# Tuning a minibinder against a MADS-box protein

The target, a MADS-box domain-containing protein from rosids: MGRVKIQMRKIVDRQQRNIAFAKRKSGLLKKAYELFILCDVQMVLIFFSPSGKLFMFDTKTRYCFLVKTLFKSHL

The starting binder, 78 residues long: HNNVPPTPPIHVKKKKLTKKERKKILRKLKQLVEETVDEFLEDLGGNVKATVNIYELNKEPDKLRIVVIIKFKEVPPQ

Structure prediction before any mutation:
């Protein structure tokens, strides 16, 4: 009974971590950009993921950079 | 009804922030970052810690520049 629920959570952990990280990062970046627009607050946000990937977001340019592959991202 | 235009005044390019307004913005940003990190840790399910550092780089009255560093790290089970 309880073992089935525990197994389901274990199976989801790794893949769900990547999805959740991207979702939470995007939400934070959106709010950071809103502060830039409303209050002229310039921010650079730097994230180190649990897997060691580095992401950098600059509210002035809206660029989000991944260490292995750098992509321009609009939020 | 107040008809405050969304456009800035003709001669002012930058918004000047008071010391009090600056503190409010930093407090809101800290709260936002902490809430987001807490949600992320909840989704990650256990063996991850986060550190958050917020640095104010510039104290000019017409600018507020901030660096936010969020580091997630797996920790060994204890």
């Amino acid at each position: 009974m309880g073992r089935v629920k525990i197994q389901m959570r274990k199976i989801v952990d790794r893949q769900q971590r990547n999805i959740a990280f991207a979702k939470r990062k995007s939400g934070l970046l959106k709010k950071a950009y809103e502060l830039f627009i409303l209050c002229d607050v310039q921010m650079v946000l730097i994230f180190f993921s649990p897997s060691g990937k580095l992401f950098m977001f600059d509210t002035k340019t809206r660029y989000c950079f991944l260490v292995k592959t750098l992509f321009k991202s609009h939020l | 009804h107040n008809n405050v235009p969304p456009t800035p005044p003709i001669h002012v390019k930058k918004k000047k922030l008071t010391k009090k307004e600056r503190k409010k913005i930093l407090r809101k940003l800290k709260q936002l970052v902490e809430e987001t990190v807490d949600e992320f840790l909840e989704d990650l399910g256990g063996n991850v810690k986060a550190t958050v550092n917020i640095y104010e780089l510039n104290k000019e009255p017409d600018k507020l520049r901030i660096v936010v560093i969020i580091k997630f790290k797996e920790v060994p089970p204890q």

The site combines a helical face of the target, running from R14 to C39, with a largely hydrophobic strand from Q42 to S49. The binder lays its first helix across that face and pairs its second strand with the target's through backbone hydrogen bonds.

All structures and binding changes here are computer predictions, with nothing measured. Each trial mutates the reference, meaning the best binder so far, and is compared with it.

## 1. L44Q and I70F

Problem: The binder's helical L44 touches target R17, and its strand residue I70 touches target F47. Are L44Q and I70F expected to increase affinity?

Solution: Yes, an increase is expected, and this becomes the reference. Q44 hydrogen-bonds to the backbone of target R17, while F70 reaches target L28 as well as F47. Either could help, the amide by finding a polar partner or the ring by bridging helix and strand.

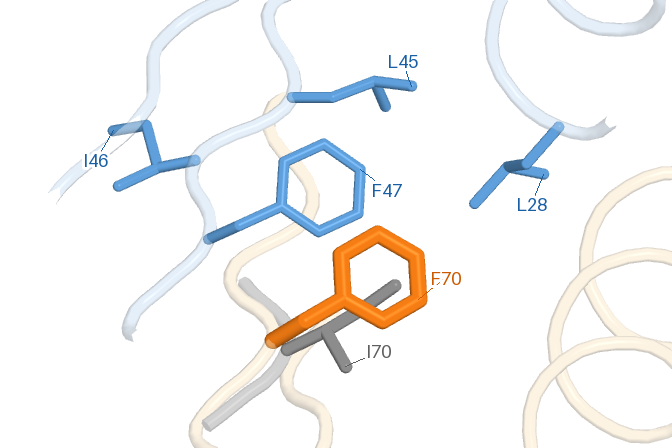
I70F beside target L28, L45, I46 and F47, with the old side chain gray, the new one orange and target residues blue. The close-ups each come from a single predicted structure, whose polar contacts are dashed; the text counts only contacts that most of the models share.

## 2. I69V and F72Y

Problem: On the binder's strand, I69 rests on target I46 and F48, and F72 on target F21 and P50. What would you expect from I69V with F72Y?

Solution: Expect much weaker binding, probably. No reliable complex is predicted, so contacts cannot explain the loss. Valine may cover too little surface, or tyrosine's hydroxyl may suit its greasy surroundings poorly.

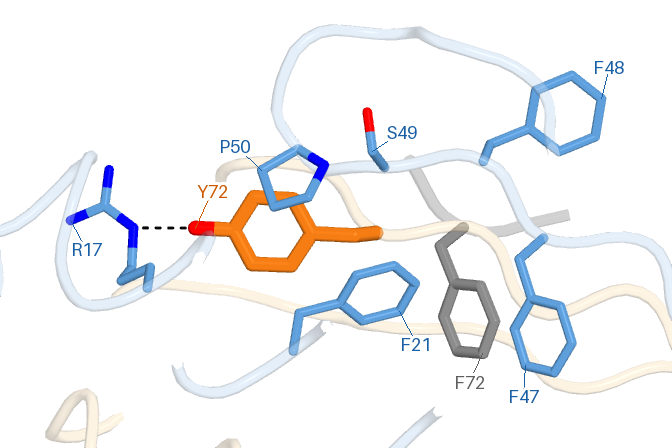
F72Y with target R17, F21, F47, F48, S49 and P50.

## 3. K15L and V67E

Problem: The binder's loop residue K15 has no lasting target contact, and its strand residue V67 grazes target V44 and I46. Would K15L and V67E make it better?

Solution: Probably not; predicted binding is far worse, with no trustworthy placement of the binder. A charge beside two hydrophobic side chains is a plausible cause, though K15L cannot be excluded.

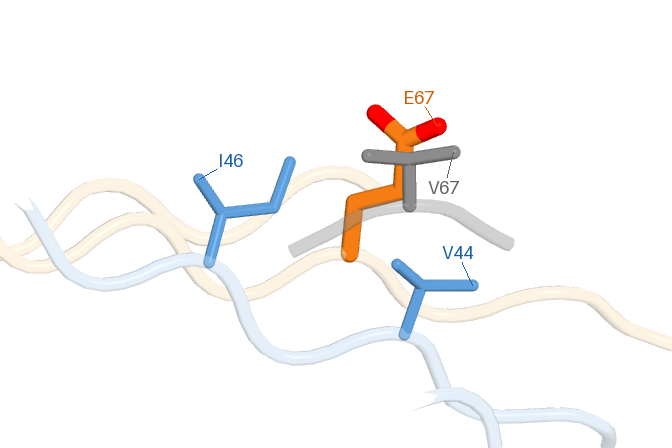
V67E with target V44 and I46.

## 4. L32M and F72V

Problem: Binder L32, on the helix, meets target L28 and K31, while binder F72 meets target F21 and P50. Is L32M with F72V an upgrade?

Solution: No, it's a predicted downgrade. M32 loses target L28, and V72 keeps its backbone hydrogen bond but loses target F21. Thinner hydrophobic packing at either spot may be responsible.

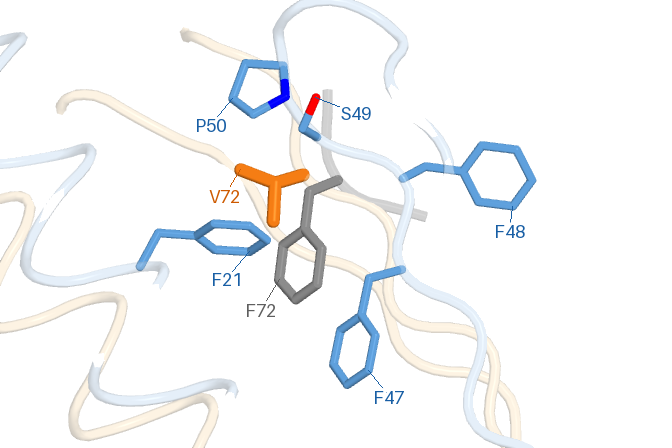
F72V with target F21, F47, F48, S49 and P50.

## 5. Q44L and K73F

Problem: Binder Q44 hydrogen-bonds to the backbone of target R17, and the strand's K73 brushes target P50. Do Q44L and K73F make the association less stable?

Solution: No, modelled stability is about the same, so the reference stays. L44 lies against target R17, A20 and F21, while F73 still only brushes P50. Position 44 seems able to trade a polar side chain for hydrophobic packing.

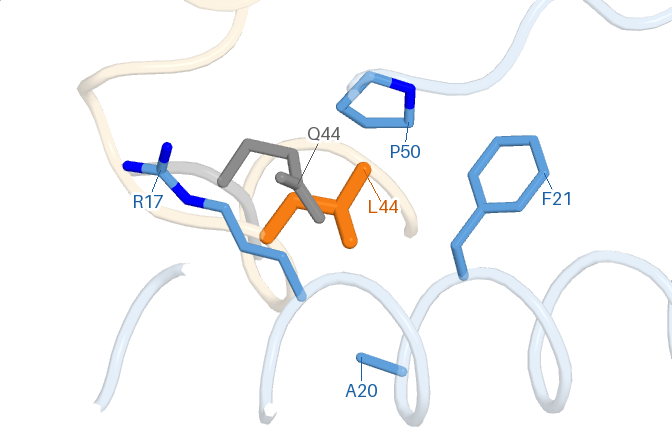
Q44L with target R17, A20, F21 and P50.

## 6. E39R and F72E

Problem: The binder's helical E39 forms a salt bridge with target R24, and its F72 sits against target F21 and P50. Should E39R with F72E be considered a gain-of-binding variant?

Solution: No, it is predicted to lose binding heavily, and no credible complex emerges. Both mutations look costly: arginine would face another positive charge, and glutamate would bring charge into a hydrophobic patch.

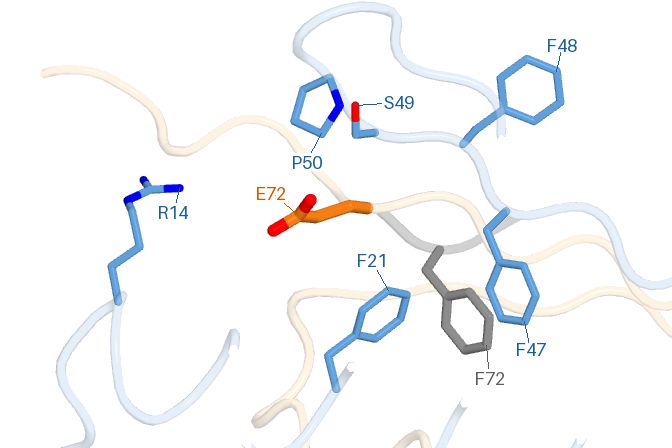
F72E with target R14, F21, F47, F48, S49 and P50.

## 7. R65F and E74N

Problem: On the binder's strand, R65 hydrogen-bonds to target Q42, and E74 forms a salt bridge with target R14. Are R65F and E74N expected to increase affinity?

Solution: No; a large decrease is expected. The binder has no dependable pose to inspect. Giving up both polar interactions together may be too much, but their shares are unknown.

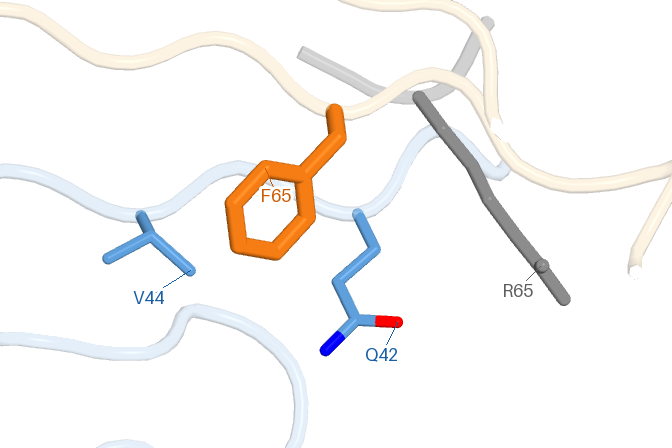
R65F with target Q42 and V44.

## 8. F40M and V67L

Problem: The binder's helical F40 contacts target F21, R24 and K25, while its V67 grazes target V44 and I46. What would you expect from F40M with V67L?

Solution: Expect stronger binding, probably; this is the new reference. M40 keeps the same neighbors, and L67 now packs properly against target V44 and I46. Leucine's longer reach is an appealing explanation, although flexible methionine may contribute too.

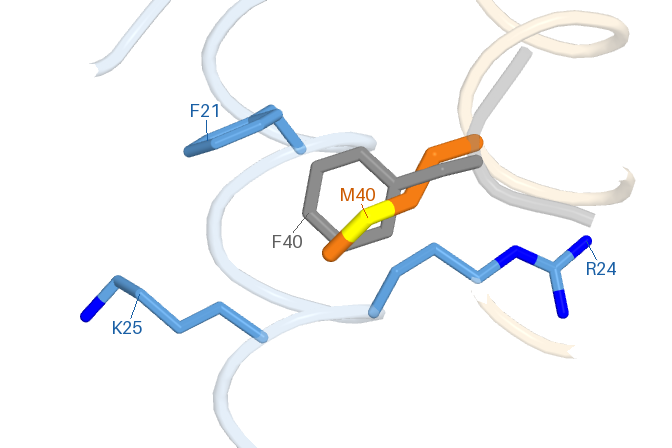
F40M with target F21, R24 and K25.

## 9. E39L and F70I

Problem: Binder E39 pairs with target R24, and binder F70 now touches target L28, L45 and F47. Would E39L and F70I make the binder better?

Solution: Probably not; predicted binding looks unchanged, and the reference stays. L39 touches target R24 without a salt bridge, and I70 packs only against target F47. Neither the bridge nor the ring appears essential, unless opposing effects cancel.

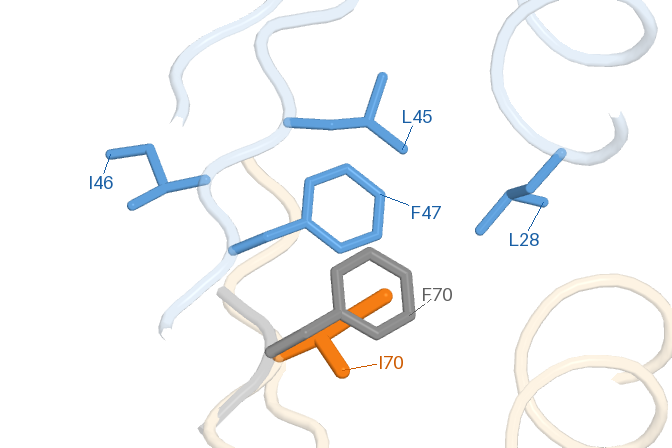
F70I with target L28, L45, I46 and F47.

## 10. L32M and R65K

Problem: Binder L32 rests on target L28 and K31, and binder R65 hydrogen-bonds to target Q42. Is L32M with R65K an upgrade?

Solution: No, it's a predicted sideways move and is not kept. M32 contacts target L28, K31, A32 and L35, while K65 touches Q42 without the hydrogen bond. Methionine seems tolerated here, which points toward F72V as the trouble in trial 4.

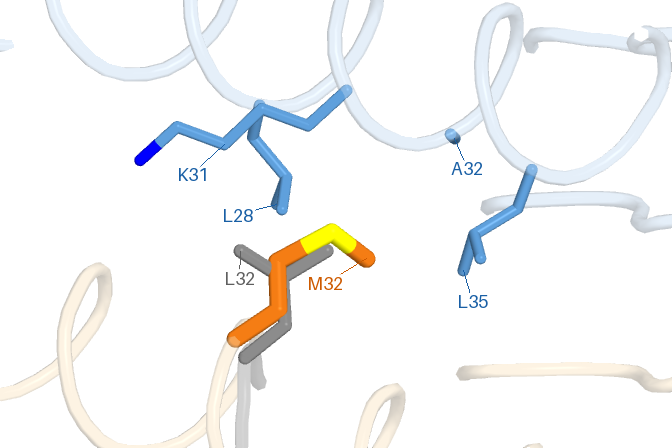
L32M with target L28, K31, A32 and L35.

## 11. F70L and F72W

Problem: Binder F70 touches target L28, L45 and F47, and binder F72 touches target F21, S49 and P50. Do F70L and F72W make the association less stable?

Solution: Yes, the modelled association becomes less stable. L70 loses target L28 and L45, while W72 adds packing on target F47 and F48. Since a smaller residue at 70 was tolerated in trial 9, tryptophan may fit poorly despite touching more.

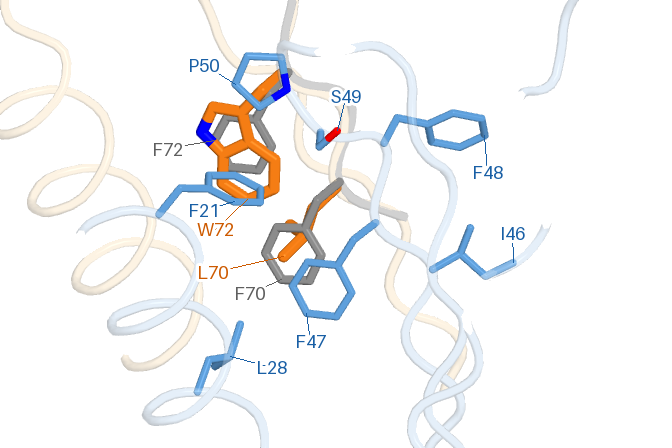
F70L and F72W with target F21, L28, I46, F47, F48, S49 and P50.

## 12. K28Y and G46P

Problem: Neither K28 on the binder's helix nor G46 in a binder loop holds a steady target contact. Should K28Y with G46P be considered a gain-of-binding variant?

Solution: Yes, it is predicted to gain binding and becomes the reference. Y28 lands on target L35, plausibly covering hydrophobic surface. P46 stays clear of the target but might stiffen its loop.

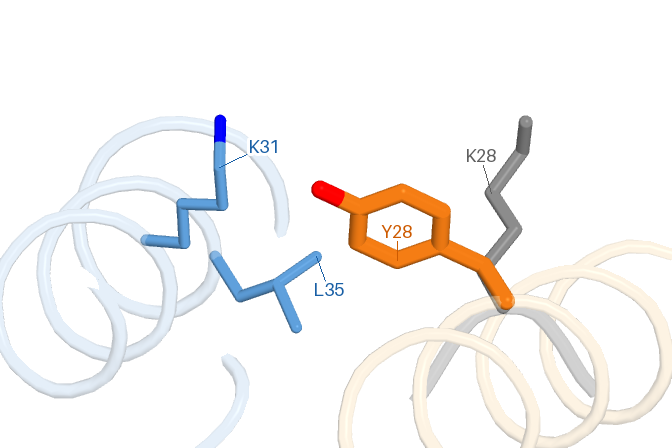
K28Y with target K31 and L35.

## 13. K63H and F72I

Problem: The binder's loop residue K63 skims target D40 and Q42, and its F72 contacts target F21, S49 and P50. Are K63H and F72I expected to increase affinity?

Solution: No; a decrease is expected. H63 gains a hydrogen bond to target D40, but I72 loses target S49, and binder Q44 and V48 slip off target P50. A branched side chain may be a poor substitute for the flat ring.

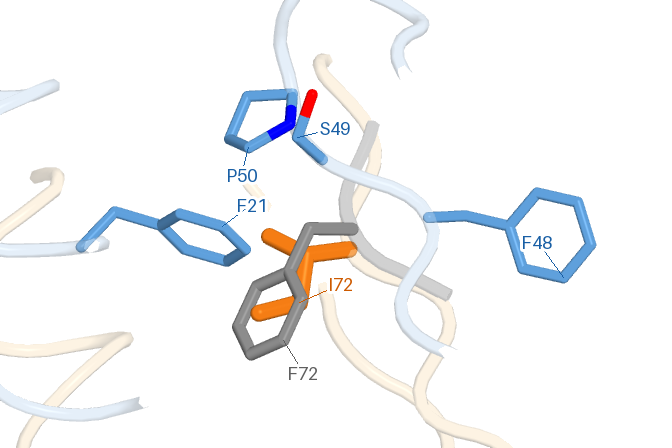
F72I with target F21, F48, S49 and P50.

## 14. K63S and I66F

Problem: Binder K63 skims target D40 and Q42, while the strand's I66 lies against target M43. What would you expect from K63S with I66F?

Solution: Expect roughly unchanged binding, so the reference stays. S63 makes no steady contact, and F66 adds target V41 while preserving the strand pairing. There seems to be room for a ring, with no evident reward.

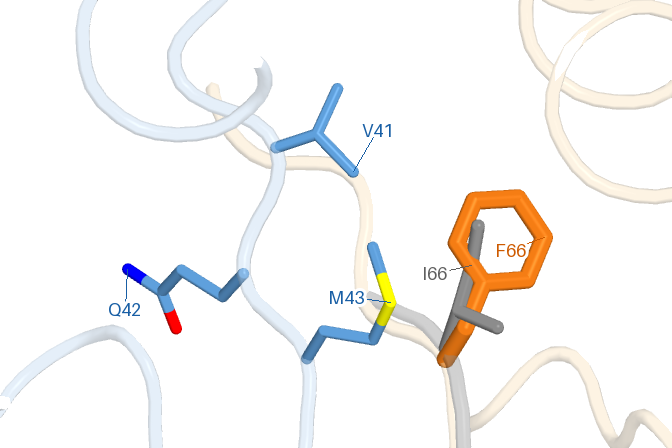
I66F with target V41, Q42 and M43.

## 15. L32Q and F70W

Problem: Binder L32 and F70 both touch target L28; L32 also meets target K31, and F70 target L45 and F47. Would L32Q and F70W make the binder better?

Solution: Probably not; predicted binding looks far worse. Q32 and binder T36 lose target L28, and W70 loses target L45. A polar residue and a bulkier ring may together disrupt this hydrophobic cluster.

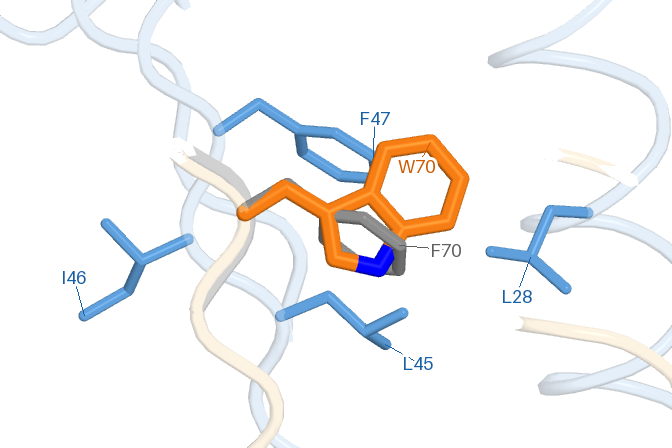
F70W with target L28, L45, I46 and F47.

## 16. E42R and K71R

Problem: The binder's helical E42 has no regular target partner, and the strand's K71 lies on target F48. Is E42R with K71R an upgrade?

Solution: No, it's a predicted sideways move, and the reference stands. R42 finds no partner either, and R71 stays on target F48, presumably because both basic residues have long stems to lay against a ring.

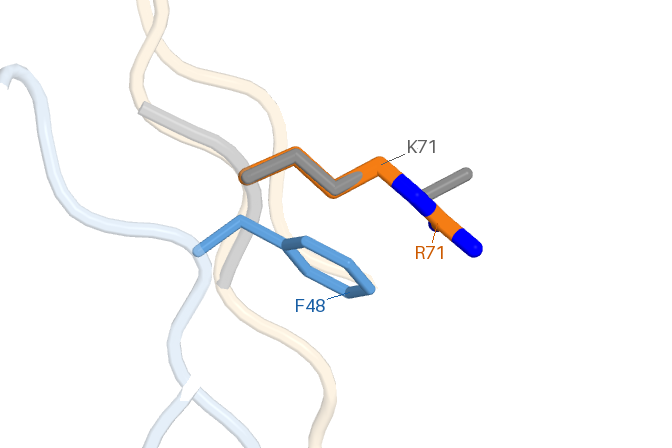
K71R with target F48.

## 17. L17M and R65Y

Problem: The binder's loop residue L17 grazes target C39, and its R65 hydrogen-bonds to target Q42. Do L17M and R65Y make the association less stable?

Solution: No, computed stability is about the same, and neither is kept. M17 only brushes target C39 and V41, and Y65 leans on Q42 without the hydrogen bond. Tolerance of this ring casts suspicion on E74N in trial 7, though tyrosine is more polar than phenylalanine.

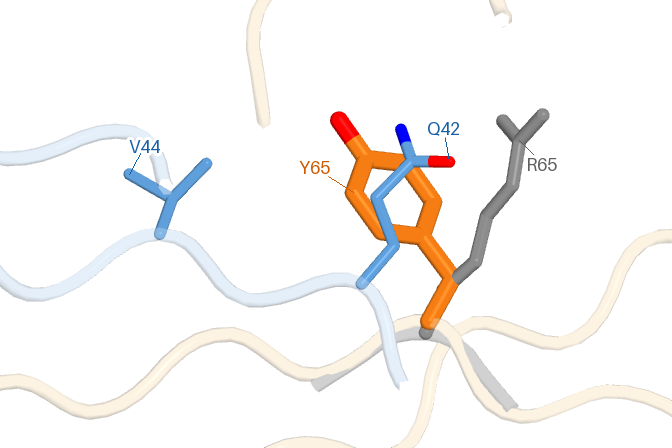
R65Y with target Q42 and V44.

## 18. L29M and V68M

Problem: The binder's helical L29 touches target M43, and its V68 makes backbone hydrogen bonds with target V44 and I46. Should L29M with V68M be considered a gain-of-binding variant?

Solution: No, predicted binding is neutral, so the reference stays. M29 adds target L35 and M68 adds target L45, while binder E74 loses its salt bridge, now with target R17. These changes may offset each other.

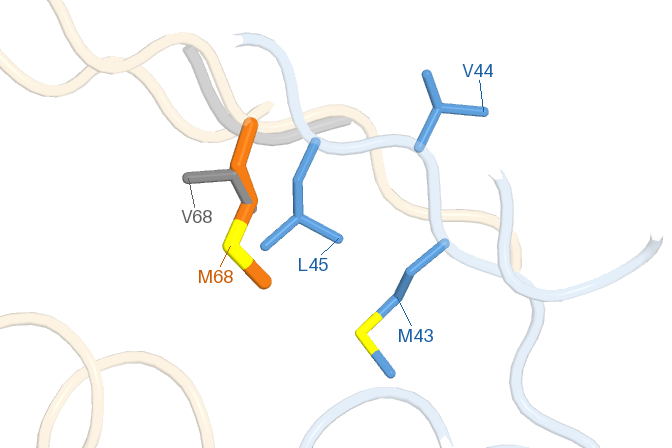
V68M with target M43, V44 and L45.

## What this target wants

The best design comes from trial 12. It carries K28Y, F40M, L44Q, G46P, V67L and I70F, and is predicted to bind far better than the start. Mutations came in pairs, so individual credit remains uncertain.

Final binder: HNNVPPTPPIHVKKKKLTKKERKKILRYLKQLVEETVDEMLEDQGPNVKATVNIYELNKEPDKLRILVIFKFKEVPPQ

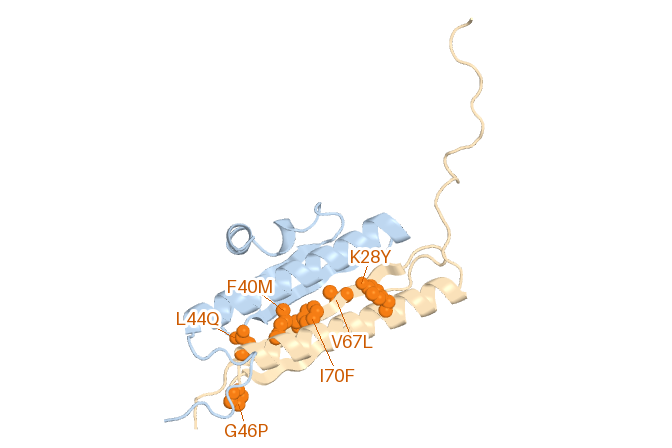
The whole final complex, with the target pale blue, the binder pale orange and side chains that differ from the start as orange spheres.

The predictions favor a binder strand, positions 64 to 72, paired with target Q42 to F48 and rich in hydrophobic side chains. Leucine suits binder position 67, against target V44 and I46, and phenylalanine or isoleucine suits 70, against target F47. Phenylalanine looks best at 72, by target F21 and P50: every variant replacing it fared worse.

On the binder's helix, they favor tyrosine at 28 over target L35, leucine or methionine at 32 over target L28, and methionine at 40 beside target F21. An acid at binder 74, near target R14 and R17, seems worth keeping, while binder 44, 65 and 71 allow some variation.

The predictions argue against charge at binder 67 or 72, arginine at 39 facing target R24, glutamine at 32, and tryptophan at 70 or 72.